The target is a Fic family protein from the archaeon Halorhabdus. The site of interest is a largely acidic surface formed by helices and their neighboring loops.

Target sequence: MDTDDDLPTVEDVHTIHDEISETYDLKYPGVRDRFADEKVKQLLEKAREYDDDFRRAAVILRKLPSLHVFEDGNKRTAYLVVVEYLDRRNLEPAKSGEVVERVMRCRKRFSVEEIAEWLEDGSIDEDRLREE

Starting nanobody sequence: QVQLQESGGGLVQPGGSLRLSCAASGRTISDYHGSWFRQAPGKEREFVAVAKRYRGRTFYADSVQGRFTVSRDDAKNTVYLQMNSLKPEDTAVYYCAIGRDWNYENLLPYWGQGTQVTVSA

Computed backbone of the complex, before any changes:
């Protein structure tokens, strides 16, 4: 059994977003883009092409919010999808807390590799976080 | 909906022990990490400990490492916090939370109402 069974699914993305919507002041998920599930599938297949858990997580973290699957909560959903994936792999992000929100806001300033390094050991260029 | 109910708080002398329980209903905790937070008067809420969803893993704030033990019983849908060698600095309202993250409160959807722990002579 290879690692493909542990990758997040489209169902995982929706389930995690639903949980966020139940407890926070988010609207119930209306799918903003009716082709959203196909876009998510394509992103997950792209992430599968990487052979490293942190790079797979980084692709998802960087790109999933930009698909605008939901009306609200896209960044938070993407981060929690990544946390779920890494946990399935017996891994966790190296950093937690408020810095997560800063990195998510600035994610496009970083390559997949740079985000993977941040997930793995917490290394990130602080100057690019300040320029949000 | 999801309800978390903490119990086991109270008044205890320094050096004493307490065991907190967090019983969940409405969702099965096996899908989530079970975390404890605390809030002392005049302070922000802070992470204490997590019983992670997988493989019996646990993690603790530095201030409680070696004194507190977090555990879970998924069959009873309950998370526990054993607090030993209690200090006045441990005085706080203790909250249980479950979610897919574990130490950042803005990412934890489900919370209990809290139970008071007071450590004084």
């Amino acid at each position: 059994m290879d690692t493909d069974d542990d990758l997040p699914t489209v169902e995982d993305v929706h389930t995690i977003h639903d949980e966020i919507s139940e407890t926070y002041d988010l609207k119930y998920p209306g799918v903003r883009d009716r082709f959203a599930d196909e876009k998510v599938k394509q992103l997950l297949e792209k992430a599968r092409e990487y052979d490293d858990d942190f790079r797979r997580a980084a692709v998802i973290l960087r790109k999933l919010p930009s698909l605008h699957v939901f009306e609200d909560g896209n960044k938070r959903t993407a981060y929690l999808v990544v946390v779920e994936y890494l946990d399935r792999r017996n891994l966790e992000p190296a950093k937690s807390g408020e810095v997560v929100e800063r990195v998510m806001r600035c994610r496009k300033r970083f390559s997949v590799e740079e985000i993977a390094e941040w997930l793995e050991d917490g290394s990130i260029d602080e100057d690019r976080l300040r320029e949000e | 909906q999801v309800q978390l109910q903490e119990s086991g708080g109270g008044l205890v002398q320094p050096g004493g022990s307490l065991r907190l329980s967090c019983a969940a209903s409405g969702r099965t905790i096996s899908d989530y990490h079970g975390s404890w937070f605390r809030q002392a008067p005049g302070k922000e809420r802070e992470f204490v400990a997590v019983a992670k969803r997988y493989r019996g893993r646990t993690f603790y704030a530095d201030s409680v490492q070696g004194r507190f033990t977090v555990s879970r019983d998924d069959a009873k849908n309950t998370v526990y916090l054993q607090m030993n060698s209690l200090k006045p600095e441990d005085t706080a309202v203790y909250y249980c939370a479950i979610g897919r993250d574990w130490n950042y409160e803005n990412l934890l959807p489900y919370w209990g109402q809290g139970t008071q722990v007071t450590v004084s002579a």

Numbering runs sequentially along each chain, without an antibody scheme. The target site includes helical residues such as Glu19, Glu22, Glu84, Asp87 and Glu101, and loop residues at Tyr24 and around Asn90 to Gly97. All structures and binding effects here are computed rather than measured. Each variant is compared with the parent sequence, meaning the best design so far.

## Variant 1: p.Tyr104Arg

In the binder's CDR3, Tyr104 rests against target Gly97 and hydrogen-bonds to Glu101. Arginine here is predicted to be strongly deleterious, and the starting design remains the parent sequence. No reliable bound structure emerges. A positive charge looks attractive beside a glutamate, but a flexible chain probably cannot stand in for the flat ring.

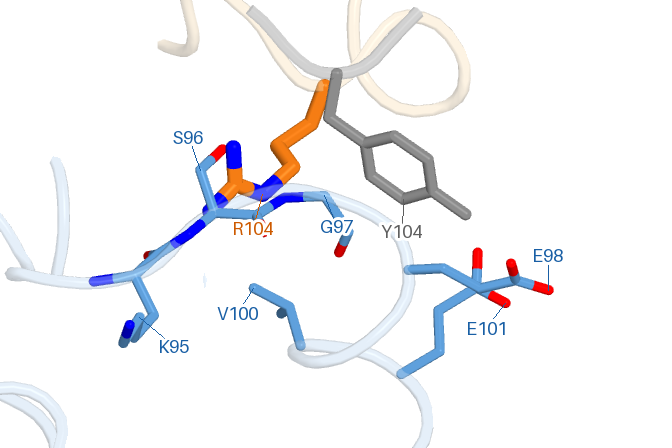
The p.Tyr104Arg variant laid onto the earlier pose, with the old side chain gray, the new one orange and target residues, including Gly97 and Glu101, blue. Throughout, dashed lines are the polar contacts of just the one model drawn; the text goes by what most predictions agree on, which may be fewer bonds.

## Variant 2: p.Arg100Lys

Arg100 of CDR3 lies against target Ile16 and forms salt bridges with Glu19 and Glu84. The lysine variant is expected to be a much weaker binder and is dropped. Its placement on the target is uncertain. Since lysine keeps the charge, the likely requirement is arginine's broad guanidinium group, which can engage both carboxylates at once.

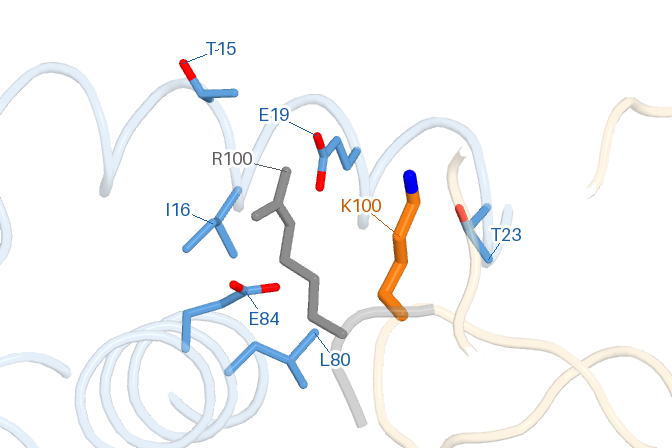
Binder p.Arg100Lys with target Ile16, Glu19 and Glu84.

## Variant 3: p.Arg53Phe

Arg53, in CDR2, also forms a salt bridge with target Glu84. Phenylalanine is predicted to be highly deleterious and is not kept. With no dependable complex to inspect, this variant alone cannot distinguish loss of the charge from a poor fit of the ring.

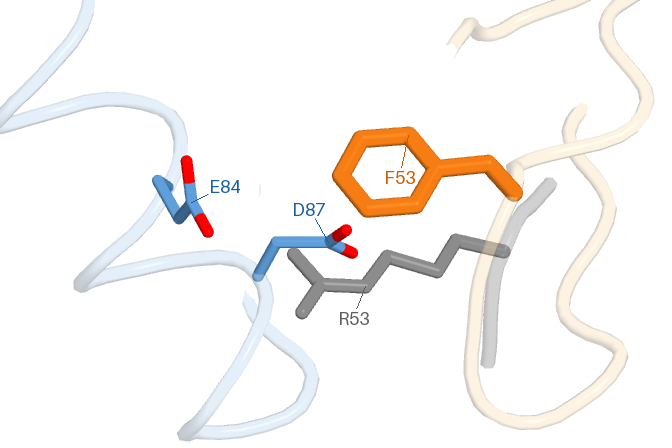
Binder p.Arg53Phe with target Glu84 and Asp87.

## Variant 4: p.Leu108Ile

CDR3's Leu108 makes a backbone hydrogen bond to target Tyr24. The isoleucine variant is expected to be a stronger binder and becomes the parent sequence. Ile108 holds no persistent contact in this model, but binder Lys52 gains a salt bridge to target Asp87, and binder Tyr54 a hydrogen bond to Glu84. Branching nearer the backbone may adjust the loop and, indirectly, the seating of CDR2.

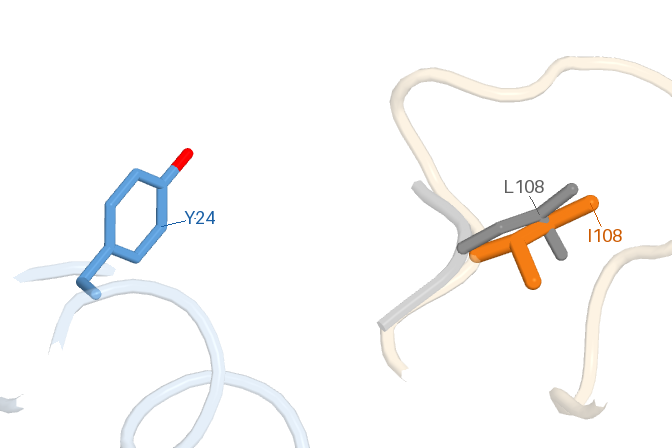
Binder p.Leu108Ile beside target Tyr24.

## Variant 5: p.Tyr104Gln

Binder Tyr104 now lies across target Gly97, Glu98 and Glu101, still hydrogen-bonding to Glu101. Glutamine is predicted to be deleterious, so tyrosine stays. Gln104 touches target Tyr79, Ser96, Gly97 and Val100 and bonds to the Gly97 backbone, while binder Asn103 loses its bond to Ser96. These new contacts apparently do not compensate for the ring and its link to Glu101.

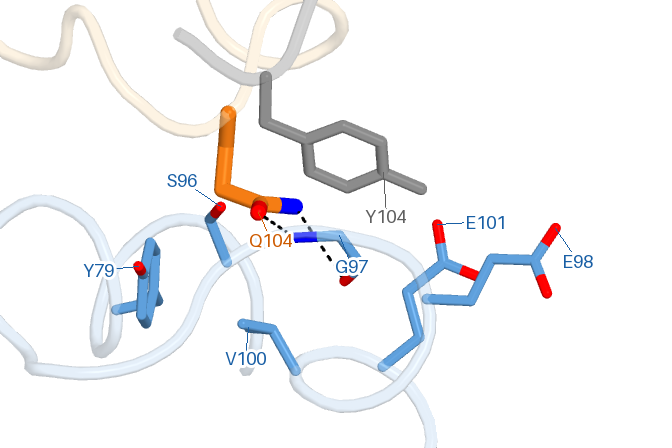
Binder p.Tyr104Gln with target Tyr79, Ser96, Gly97 and Glu101.

## Variant 6: p.Asn103Arg

Asn103 in CDR3 hydrogen-bonds to target Ser96. Replacement by arginine is predicted to be beneficial and is carried forward. Arg103 lies along target Glu92 and Ser96 and hydrogen-bonds to the backbone of Pro93. Its length probably lets it reach more of this loop, and its charge suits the acidic surroundings.

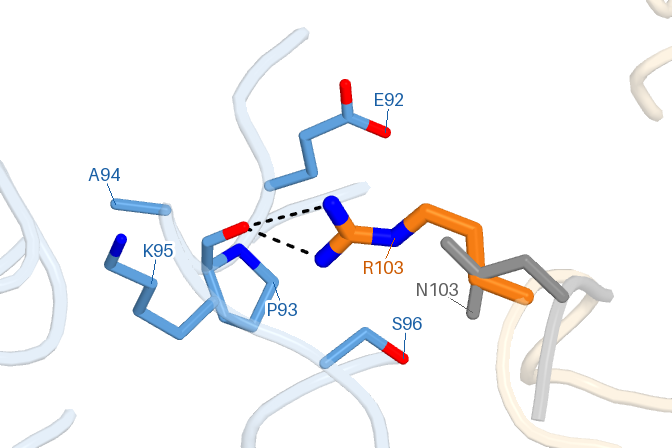
Binder p.Asn103Arg with target residues Glu92 through Ser96.

## Variant 7: p.Tyr104Asp

Aspartate replaces the CDR3 tyrosine that contacts target Gly97, Glu98 and Glu101. The result is expected to be a weaker binder and is set aside. Asp104 only grazes Gly97. It is probably too short to cover this patch, and the nearby glutamates may repel it.

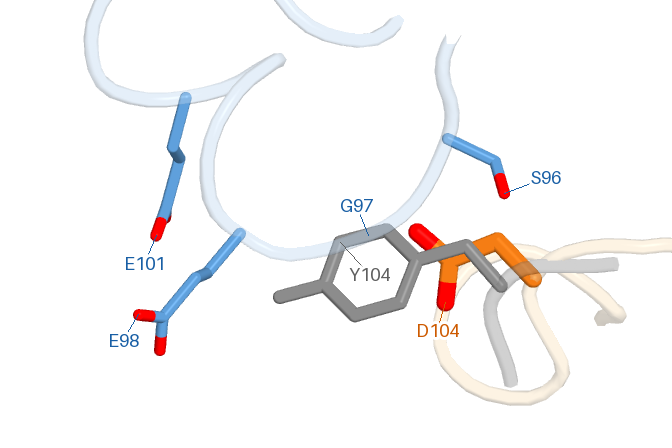
Binder p.Tyr104Asp with target Gly97, Glu98 and Glu101.

## Variant 8: p.Arg57Tyr

CDR2's Arg57 hydrogen-bonds to target Asn90. Tyrosine is predicted to be strongly deleterious, leaving the parent sequence unchanged. Tyr57 touches Asn90 without the hydrogen bond, and binder Arg55 loses its own contact with that residue. The ring may disturb how CDR2 meets this loop, and the lost positive charge may matter too.

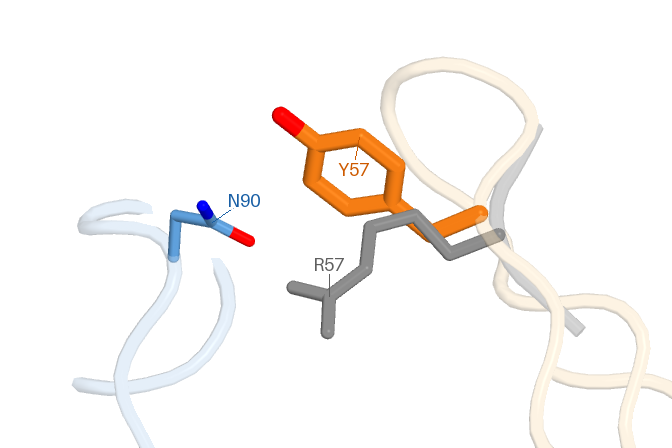
Binder p.Arg57Tyr beside target Asn90.

## Variant 9: p.Asp101Ser

Binder Asp101, in CDR3, only brushes target Leu80 and Val83. With serine, the design is expected to be a far weaker binder and is discarded. No convincing bound arrangement is found. Such light contacts do not explain the loss, though the aspartate might support the shape of CDR3.

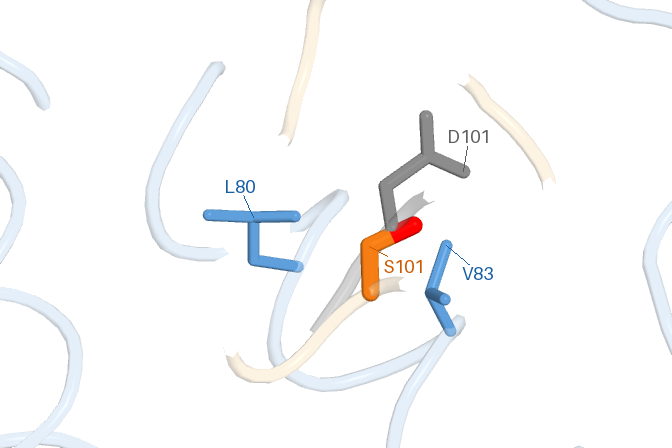
Binder p.Asp101Ser with target Leu80 and Val83.

## Variant 10: p.Arg55Tyr

Arg55 of CDR2 hydrogen-bonds to the backbone of target Arg88 and touches Asn90. Tyrosine is predicted to be beneficial and joins the parent sequence. Tyr55 keeps both interactions and also settles against Arg88, although binder Arg103 loses contact with Glu92. A neutral ring is plausibly a better neighbor for the target's arginine than another positive charge.

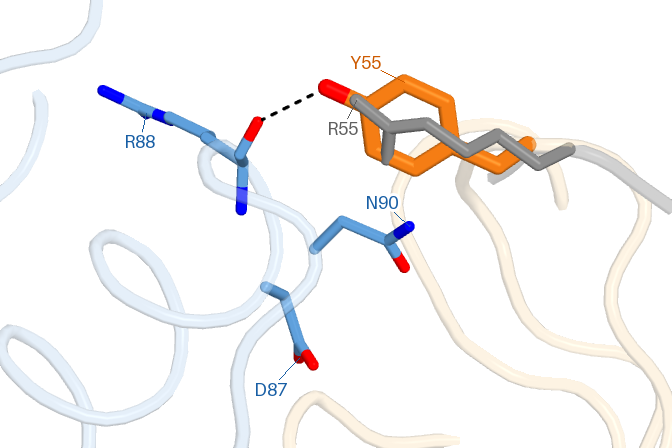
Binder p.Arg55Tyr with target Asp87, Arg88 and Asn90.

## Variant 11: p.Glu105Pro

Glu105 in CDR3 has no lasting contact with the target. Proline is predicted to be neutral and is not adopted. Pro105 skims target Tyr24, while binder Pro109 gains contact with Tyr24 and binder Arg57 with Asn90. The loop seems to tolerate a rigid residue here without profiting from it.

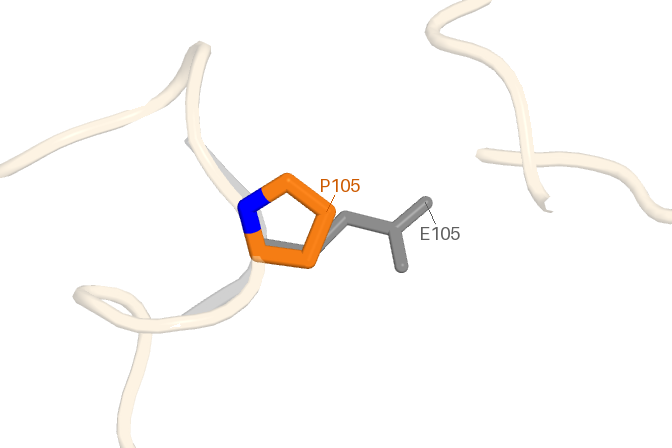
Binder p.Glu105Pro, with no target residue near enough to draw.

## Variant 12: p.Gly99Ile

Gly99, near the start of CDR3, makes no consistent target contact. The isoleucine variant is expected to be a much weaker binder, so glycine remains. The complex cannot be modelled reliably, and contacts offer no explanation. A bulky side chain may crowd the loop or forbid backbone angles that glycine allows.

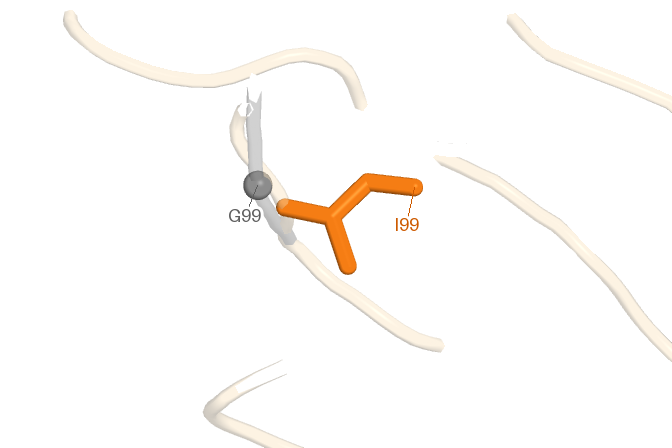
Binder p.Gly99Ile, with no target residue within drawing range.

## Variant 13: p.Arg27Ala

In CDR1, Arg27 forms salt bridges with target Glu19 and Glu22. Alanine is predicted to be roughly neutral, and the parent sequence stands. Both bridges vanish, as does a backbone hydrogen bond to target Tyr24 that binder Ile108 makes in the current parent sequence. The bridges may add little because other binder residues also engage these glutamates.

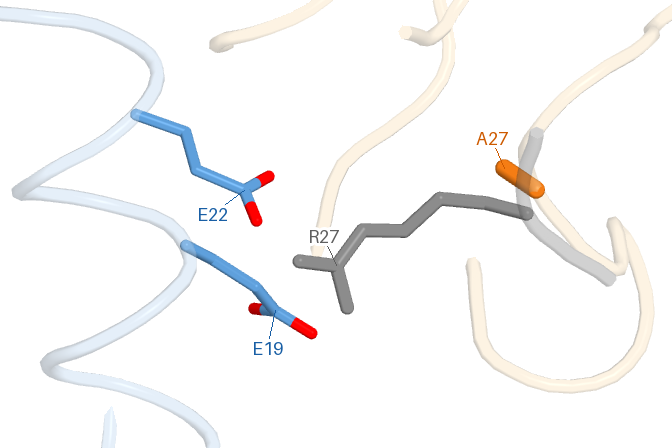
Binder p.Arg27Ala with target Glu19 and Glu22.

## Variant 14: p.Arg53Pro

Proline replaces the CDR2 arginine that pairs with target Glu84. The replacement is predicted to be neutral and is not carried forward. Pro53 touches target Asp87, and binder Arg57 gains a salt bridge to Asp87 and a bond to the Asn90 backbone. Meanwhile, binder Lys52 loses its bridge to Asp87, and binder Tyr110 its bond to Glu22. The Arg53 salt bridge thus looks dispensable, suggesting that bulk was phenylalanine's problem, although that variant had a different parent sequence.

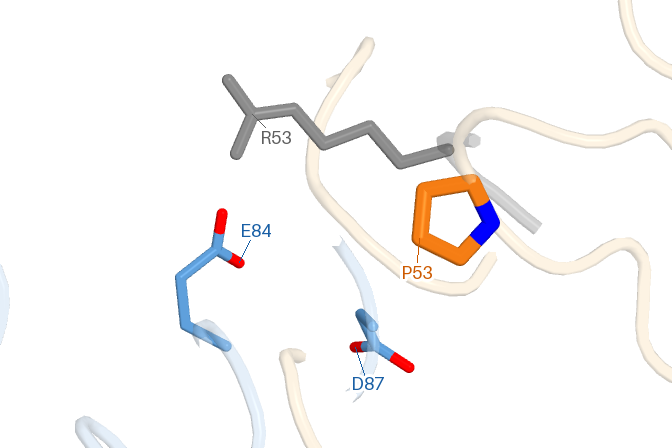
Binder p.Arg53Pro with target Glu84 and Asp87.

## Variant 15: p.Tyr32Asp

Tyr32 of CDR1 leans on target Glu19 and hydrogen-bonds to it. Aspartate is predicted to be severely deleterious and is rejected. Asp32 makes no stable target contact. Binder Arg27 and Tyr110 also lose their links to Glu22, and binder Ile108 its bond to Tyr24. A negative charge facing this acidic helix probably unsettles the surrounding interface.

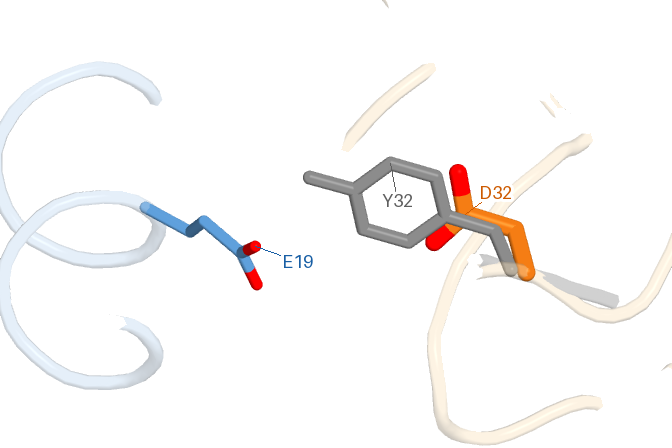
Binder p.Tyr32Asp beside target Glu19.

## Variant 16: p.Asp101Thr

CDR3's Asp101 now lightly touches target Leu80, Val83 and Ser96. The threonine variant is expected to be a far weaker binder and is not retained. Thr101 sits against Leu80, but binder Lys52 loses its bridge to Glu92, Tyr55 its packing with Arg88, and Arg103 its bond to Pro93. Together with the serine result, these scattered losses suggest that the carboxylate helps organize the binding loops.

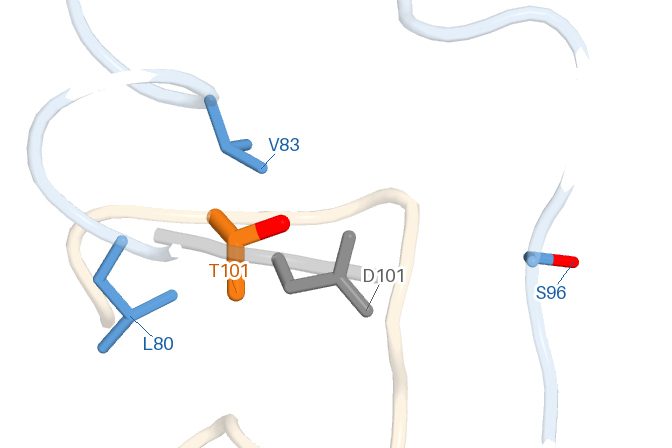
Binder p.Asp101Thr with target Leu80, Val83 and Ser96.

## The resulting design

The best design is variant 10, carrying p.Arg55Tyr/p.Asn103Arg/p.Leu108Ile. It is expected to be a much stronger binder than the starting nanobody, and its interface is modelled with confidence.

Final sequence: QVQLQESGGGLVQPGGSLRLSCAASGRTISDYHGSWFRQAPGKEREFVAVAKRYYGRTFYADSVQGRFTVSRDDAKNTVYLQMNSLKPEDTAVYYCAIGRDWRYENLIPYWGQGTQVTVSA

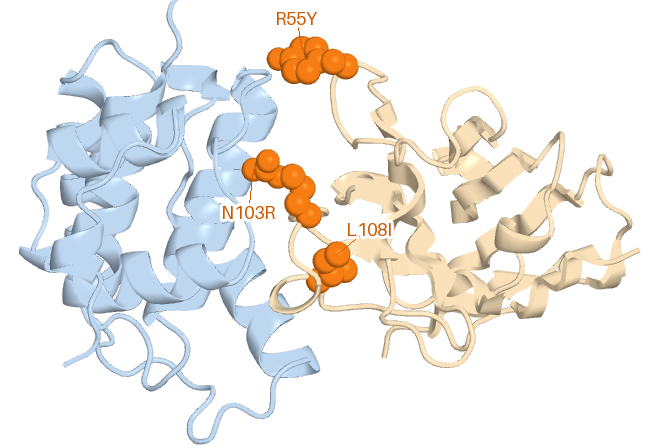
The whole final complex, with the target pale blue, the binder pale orange and the side chains that differ from the start as orange spheres.

## What this target wants

The predictions favor a binder that meets this acidic surface with well-placed arginines and tyrosines. In CDR3, they favor Arg100 spanning target Glu19 and Glu84, Arg103 reaching the Pro93 backbone, Tyr104 covering Gly97 and bonding to Glu101, and isoleucine over leucine at position 108. In the other loops, they favor Tyr32 against target Glu19, Tyr55 against Arg88, and Arg57 bonding to Asn90.

Binder positions 27 and 105 appear more forgiving, and position 53 accepts proline but not phenylalanine. The predictions argue against aspartate at binder positions 32 and 104, and against assuming that any positive charge will do, as Lys100 and Arg104 illustrate. They also favor preserving binder Gly99 and Asp101, which make little or no target contact but may hold CDR3 in shape.